# A minibinder for an HPt domain-containing protein

The target is an HPt domain-containing protein from Heterosigma akashiwo, possibly a single domain of it.

Target sequence: MASSKEKKDDDEIIGWEAALEQCAGDEEFLQELLQDFSVETAAHFQALQKAVDALTPEDTAGDEADAIRRAAHSIKGAAANLMCNKLRDAAQSLEKTGMQGVSGEIEGDSFIELATEGLATLESEVKALDEELAERGIQ

Starting binder: MIAKKIERLLKAIGHFIKSAKEQGFVDGSSLEEFEEILEAFEKVDVDDDDALYDFLLYAEEKFSEIIDSDSLKNAVQKRIEKLLEEAQ

Structure prediction before any mutation:
Amino acid sequence: MASSKEKKDDDEIIGWEAALEQCAGDEEFLQELLQDFSVETAAHFQALQKAVDALTPEDTAGDEADAIRRAAHSIKGAAANLMCNKLRDAAQSLEKTGMQGVSGEIEGDSFIELATEGLATLESEVKALDEELAERGIQ
Amino acid sequence: MIAKKIERLLKAIGHFIKSAKEQGFVDGSSLEEFEEILEAFEKVDVDDDDALYDFLLYAEEKFSEIIDSDSLKNAVQKRIEKLLEEAQ
């Protein structure tokens, strides 16, 4: 029972108490940061969608795989800073997939399938974040 | 007062830089540069609004160089611009 309580912040869309503490208790600064974060996450997600859509089985180690890695890396960093652990984890998984494409560890149709699955998971978490922010009036 | 608002902002930025370093998003040089900014603030006469203004200009430039997160960089820049207006 104690272990489930210890994971409660990790299961939240936004760890609000921890995020506010990260901002030194400045609610206005946290709200400004979350607004900018939402806009930039949406932009990175669109870049991810574009890169995944452009993949071909013949070229899964090139610019598109690197674009997937870079955009996922950016979402992961911002989400981690704002205690959005589910979004961070989805972005981390997709970043790993992108790195595996760049390195050639995974290629072709297998890479495209993993990238498509990772993008769908990330999309679900972005939508959950947007819903949480809307509930708080931060849009 | 302006100095207390600057202290609060620096505390928040420090939390973000430390967290980002622990997660591999910034290297140790970003933390070292942040510490230089803190040392510079420690030398500012907090009752001297011109010195606070000059510090804020310095901090704005340095944070634009060391903060990688676009959302954090933008929020910090907006807050510093507000403080610059208050210092005038």
């Amino acid at each position: 029972m104690a272990s489930s309580k210890e994971k409660k912040d990790d299961d939240e869309i936004i760890g609000w108490e921890a995020a506010l503490e990260q901002c030194a208790g400045d609610e206005e600064f946290l709200q400004e940061l979350l607004q900018d974060f939402s806009v930039e996450t949406a932009a990175h997600f669109q870049a991810l969608q574009k890169a995944v859509d452009a993949l071909t089985p013949e070229d899964t180690a090139g610019d598109e795989a690197d674009a997937i890695r870079r955009a996922a890396h950016s979402i992961k960093g911002a989400a981690a800073n704002l205690m959005c652990n589910k979004l961070r984890d989805a972005a981390q998984s997709l970043e790993k997939t992108g790195m595996q494409g760049v390195s050639g560890e995974i290629e072709g149709d297998s890479f495209i399938e993993l990238a498509t699955e990772g993008l769908a998971t990330l999309e679900s978490e972005v939508k959950a974040l947007d819903e949480e922010l809307a509930e708080r009036g931060i849009q | 007062m302006i100095a207390k608002k600057i202290e609060r902002l620096l505390k928040a930025i420090g939390h973000f830089i430390k967290s980002a370093k622990e997660q591999g998003f910034v290297d140790g040089s970003s933390l070292e540069e942040f510490e230089e900014i803190l040392e510079a603030f420690e030398k500012v006469d907090v009752d001297d609004d011109d010195a606070l203004y000059d510090f804020l200009l310095y901090a704005e430039e340095k944070f634009s160089e060391i903060i990688d997160s676009d959302s954090l960089k933008n929020a910090v820049q907006k807050r510093i611009e507000k403080l610059l207006e208050e210092a005038q």

All structures and binding effects here are computed predictions, not laboratory measurements.

## The binder's first and fourth helices

Problem: How would A20Y+A75M change the binder's engagement with the target?

Solution: Predicted engagement weakens, so the starting design remains the incumbent, the best so far. In helix 1, Y20 rests against target N81, which alanine only grazed. In helix 4, M75 keeps alanine's contacts with target F29 and L33 and reaches E32. The added contact does not explain the loss.

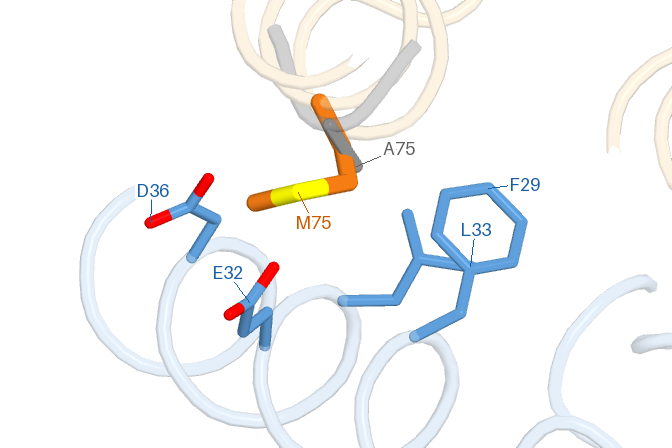
A75M beside target F29, E32, L33 and D36, with the old side chain gray, the new one orange and target residues blue. Only one of the repeated predictions is pictured each time, with dashes for its possible hydrogen bonds; the description keeps to bonds found in a majority of the models.

Problem: Does binding survive H15R+A75K intact?

Solution: No, it weakens in the model. R15 keeps histidine's hydrogen bond to the backbone of target E21 but loses the one to Q22. K75 gains a salt bridge to target D36, yet sits against the nonpolar F29 and L33, which may suit a charge poorly. Either mutation could be responsible.

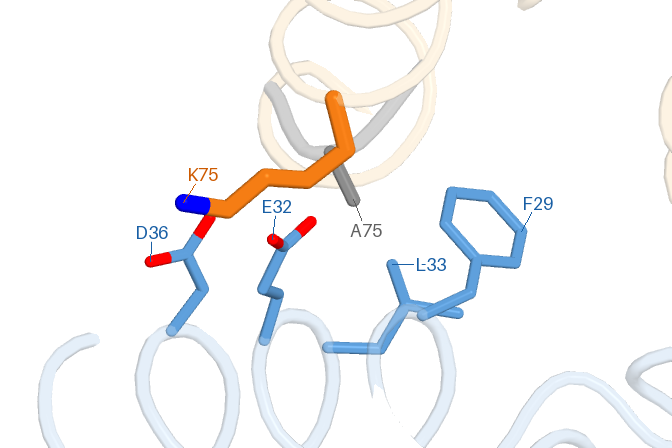
A75K with target F29, E32, L33 and D36.

Problem: If the incumbent acquires A12R+R79F+K82Y, which direction would binding move?

Solution: Sharply downward, the model predicts, with no reliable placement for the candidate. Binder A12 lay against target C23 and F29, where arginine may not fit. The helix 4 mutations also remove the charges that paired R79 with target D26 and E32, and K82 with target E28.

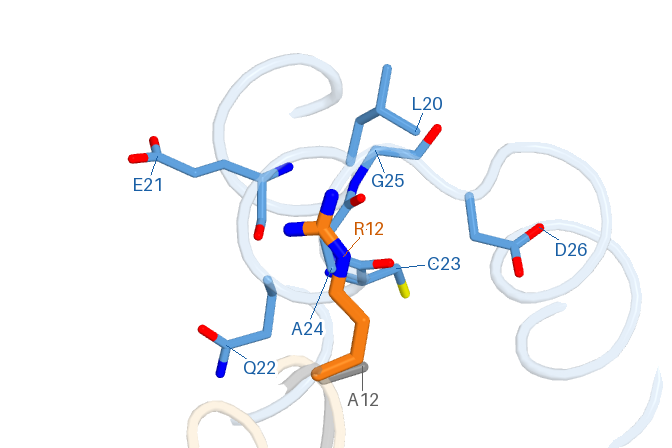
A12R, laid onto the earlier design's pose, with target residues L20 through D26.

Problem: How would R8Y+S71H change engagement?

Solution: Predicted engagement weakens greatly. In helix 1, R8 hydrogen-bonded to the backbone of target A24 and G25 and lay against D26, whereas Y8 merely brushes A24. H71 keeps serine's contacts in helix 4 and adds a hydrogen bond to target E40. Losing arginine's grip on the target loop is the likelier cause, though it is not isolated.

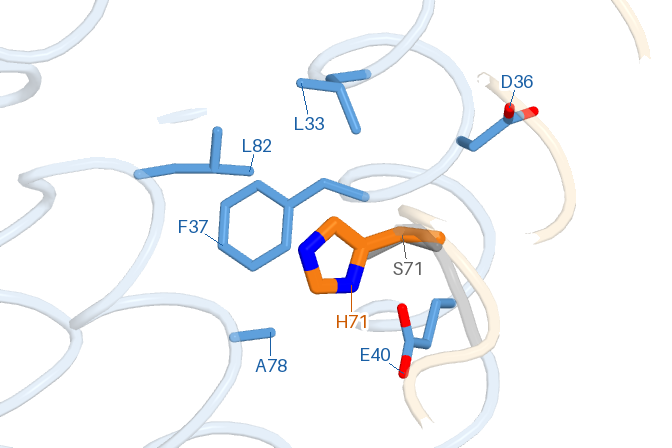
S71H among target L33, D36, F37, E40, A78 and L82.

Problem: Does binding survive A12Y+F16N+K78H intact?

Solution: No, predicted binding falls steeply and the docking becomes uncertain. Binder F16 nestled among target Q22, C23, L33, N81 and L82, a site that small, polar asparagine probably cannot fill. Tyrosine may also crowd position 12, and mostly neutral histidine is a poor substitute in K78's salt bridge to target D36.

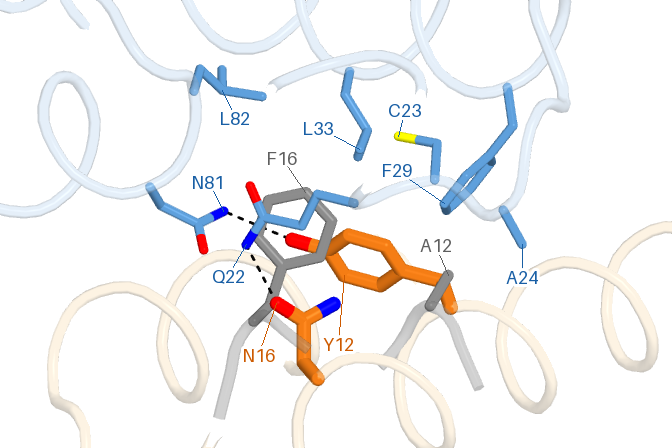
A12Y+F16N with target Q22, C23, A24, F29, L33, N81 and L82.

## Around target F29

Problem: Suppose the incumbent acquires V76T+K78R. Which way would binding move?

Solution: Upward, by prediction, and this candidate becomes the incumbent. In helix 4, T76 only skims target F29, which valine rested against, while R78 retains the salt bridge to target D36. Arginine's broad charged group may pair better with aspartate, but the contacts alone do not account for the gain.

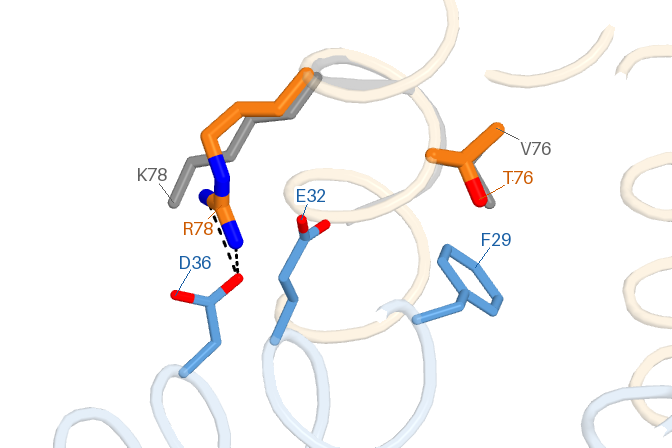
V76T+K78R beside target F29, E32 and D36.

Problem: What would L9G+L72K do to engagement?

Solution: It weakens greatly in the model, which finds no dependable arrangement. Binder L9 and L72 met target F29 from helices 1 and 4, with L72 also touching L33. Glycine removes a nonpolar side chain and can loosen a helix, while lysine brings charge to an oily patch.

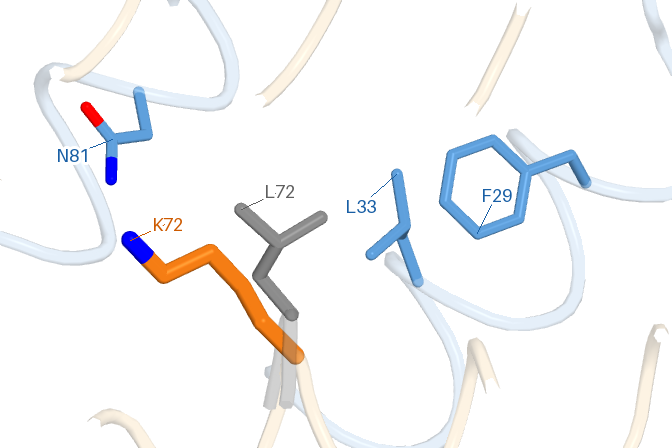
L72K with target F29, L33 and N81.

## The binder's loop and neighboring contacts

Problem: Does binding survive A20D+F25Y intact?

Solution: Yes, and it is predicted to improve, so both mutations join the incumbent. D20 turns a glancing contact with target N81 into a hydrogen bond, and binder Q23 gains one there too. In the loop, Y25 keeps the ring against target H73 and G77 and adds hydrogen bonds to their backbone. These gains plausibly outweigh the lost salt bridge between binder R79 and target E32.

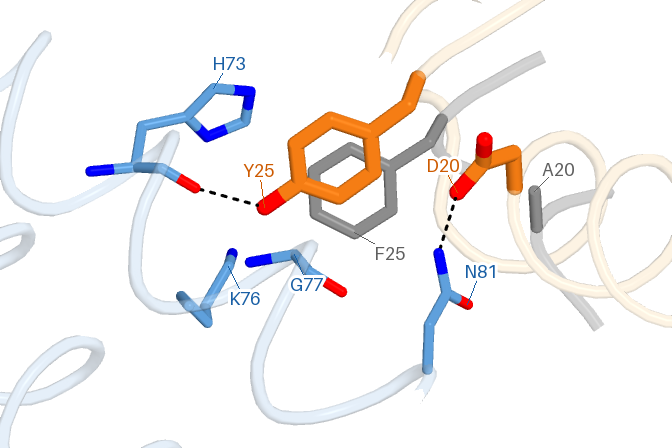
A20D+F25Y with target H73, K76, G77 and N81.

Problem: If the incumbent takes on Y25E+D70R+A75W, where would binding go?

Solution: Far downward in the prediction, with no trustworthy complex. E25 discards the ring that lay on target H73 and G77, and tryptophan may be too large where A75 met target F29 and L33. R70 could in principle relieve repulsion from target E40, but no benefit can be discerned here.

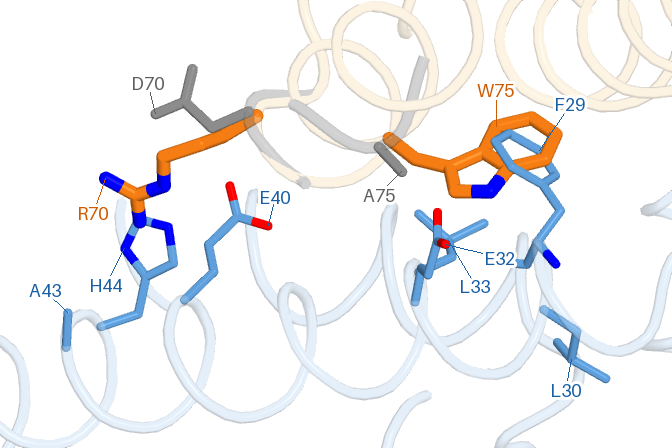
D70R+A75W, laid onto the earlier design's pose, with target F29, L30, E32, L33, E40, A43 and H44.

## The nonpolar center and its edges

Problem: How would L9N+L72K change engagement?

Solution: Predicted engagement drops sharply, and the binder's position is unresolved. Asparagine in place of glycine at position 9 again leaves target F29 without its leucine partners. Because both candidates carry L72K, the cost of changing L9 alone remains unknown.

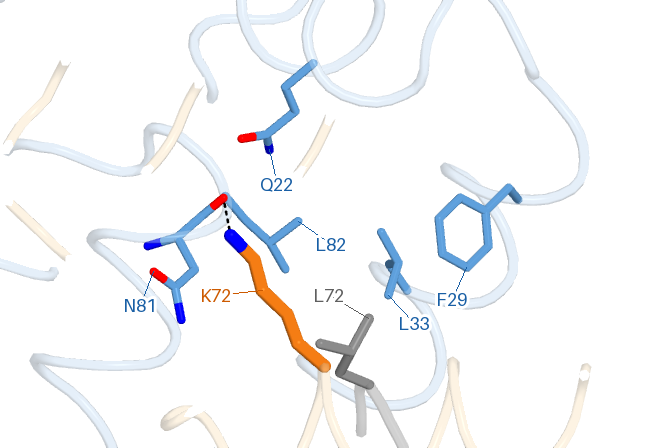
L72K with target Q22, F29, L33, N81 and L82.

Problem: Does binding survive A12E+A75R intact?

Solution: No, it is computed to weaken greatly, with no convincing fit. The alanines sat against target C23, F29 and L33. Their replacements are long and charged, so both crowding and the cost of burying charge are plausible causes.

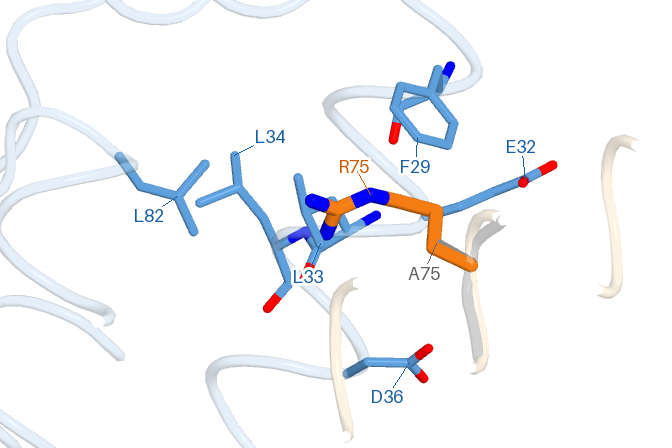
A75R, laid onto the earlier design's pose, with target F29, E32, L33, L34, D36 and L82.

Problem: Were the incumbent to acquire R8A+T76I, which direction would binding move?

Solution: Steeply downward, the model suggests. A8 loses arginine's hydrogen bond to the backbone of target A24 and its contact with D26. I76 restores close contact with target F29, but binder L72 loses its own, and binder Q23 stops bonding to target N81. Together with R8Y, this suggests that R8 matters, although it never changes alone.

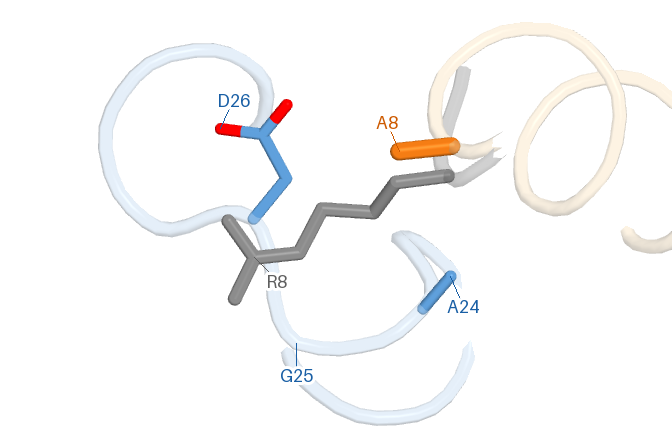
R8A beside target A24, G25 and D26.

Problem: How would A75G+R78E alter engagement?

Solution: Predicted engagement weakens. G75 gains a backbone hydrogen bond to target D36 but gives up alanine's contacts with F29 and L33, and binder L72 also loses touch with F29. E78 replaces the salt bridge to target D36 with like charges close together. Binder R79 regains its bridge to target E32, apparently too little compensation.

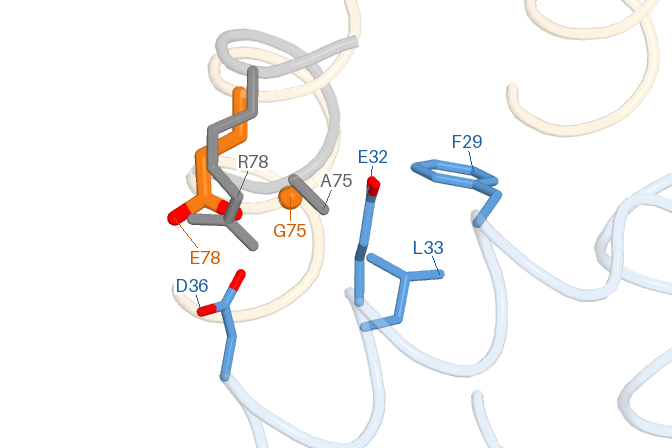
A75G+R78E with target F29, E32, L33 and D36.

## Along helix 1 and the acidic rim

Problem: Does binding survive S19M+K21Y+Q23L intact?

Solution: Yes, and it improves in the model, making this candidate the incumbent. M19 settles against target N81, where serine made only a faint approach. L23 gives up glutamine's hydrogen bond to N81 and just brushes target A80, while position 21 has no lasting target contact before or after. Methionine's fit may help, as may the helix-forming tendency of methionine and leucine, but the contributions cannot be separated.

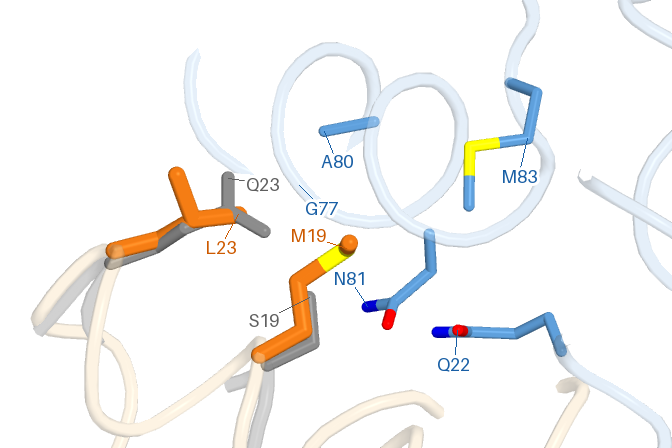
S19M+Q23L with target Q22, G77, A80, N81 and M83.

Problem: If the incumbent acquires L10V+D70E+R79K, which way would binding move?

Solution: Probably nowhere; the prediction stays about flat and the incumbent stands. Binder position 10 has no consistent target contact with either residue. E70 only grazes target E40, easing the close approach of like charges. K79 keeps target D26 and F29 but loses the bridge to E32, which binder R78 picks up, perhaps compensating.

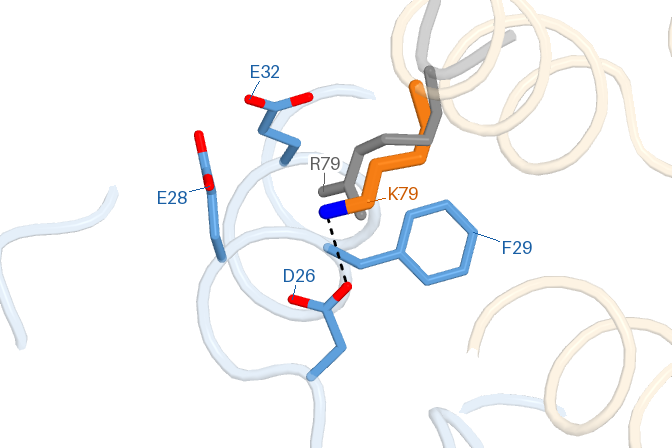
R79K with target D26, E28, F29 and E32.

Problem: How would K11W+A12W change engagement?

Solution: Predicted engagement weakens greatly. W11 still touches target A24, and W12 still touches target C23 and F29, but their neighbors suffer. Binder R8 and H15 lose hydrogen bonds to the backbone of target G25 and E21, respectively, and binder L9 loses F29. The large rings probably wedge helix 1 away.

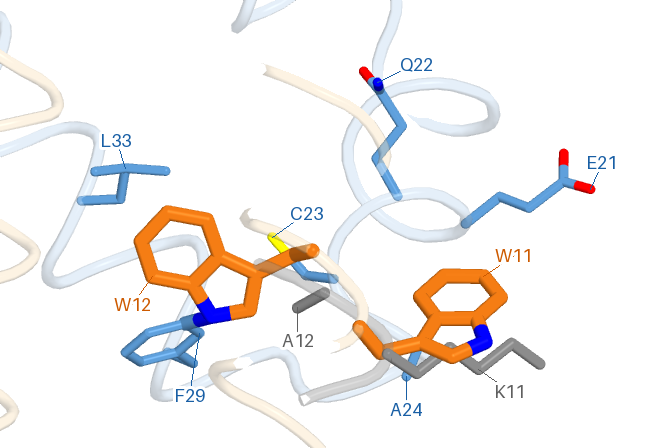
K11W+A12W with target E21, Q22, C23, A24, F29 and L33.

Problem: Does binding survive D70E+K82R intact?

Solution: Yes, predicted binding is about the same, and the incumbent stays. E70 again has only slight contact with target E40. R82 keeps lysine's salt bridge to target E32 and adds one to E28. That extra pairing may be worth little because water competes for exposed charges.

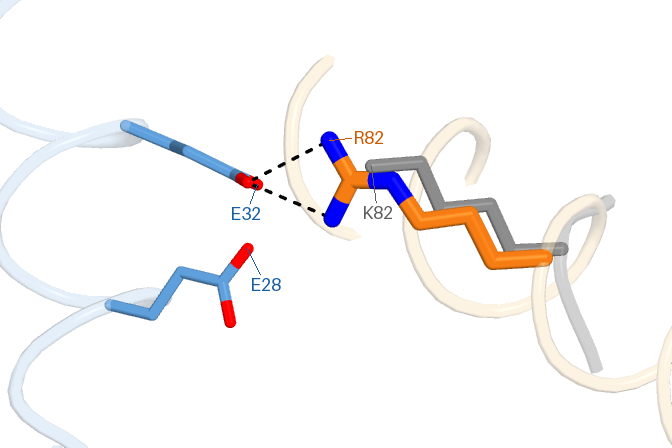
K82R beside target E28 and E32.

## What the target wants from a binder

The best design carries S19M+A20D+K21Y+Q23L+F25Y+V76T+K78R. It is predicted to bind far better than the start, with a confidently modelled interface.

Final binder: MIAKKIERLLKAIGHFIKMDYELGYVDGSSLEEFEEILEAFEKVDVDDDDALYDFLLYAEEKFSEIIDSDSLKNATQRRIEKLLEEAQ

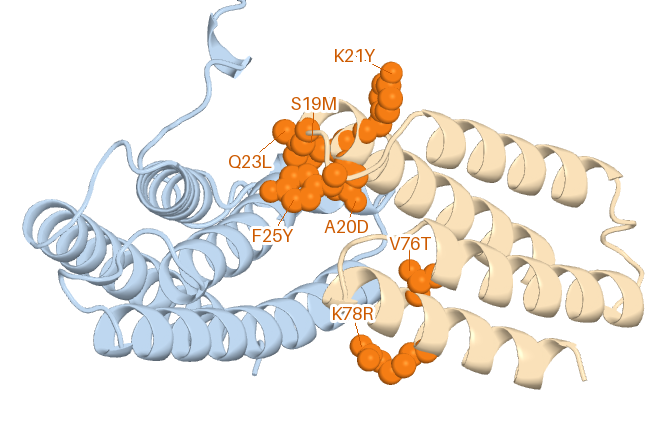
The final complex, with the target pale blue, the binder pale orange and side chains that differ from the start as orange spheres.

Every candidate combines mutations, so preferences at single positions are inferences. The predictions favor a snug nonpolar center: binder L9, I13 and L72 against target F29, F16 reaching target L33 and L82, and small alanines at binder positions 12 and 75.

Around that center, they favor hydrogen bonds to the target's backbone, from binder R8 to A24 and G25, from H15 to E21 and Q22, and from Y25 to H73 and G77. Target N81 appears well served by binder M19 and D20, and target E40 by hydrogen bonds from binder S71. Positive side chains at binder positions 78, 79 and 82 suit the acidic rim of target D26, E32 and D36, with lysine or arginine apparently acceptable at 79 and 82.

The predictions argue against bulk or charge at binder positions 12 and 75, polar replacements for the central leucines or F16, removal of R8, and negative charge facing target D36. Extra contacts alone do not ensure better predicted binding.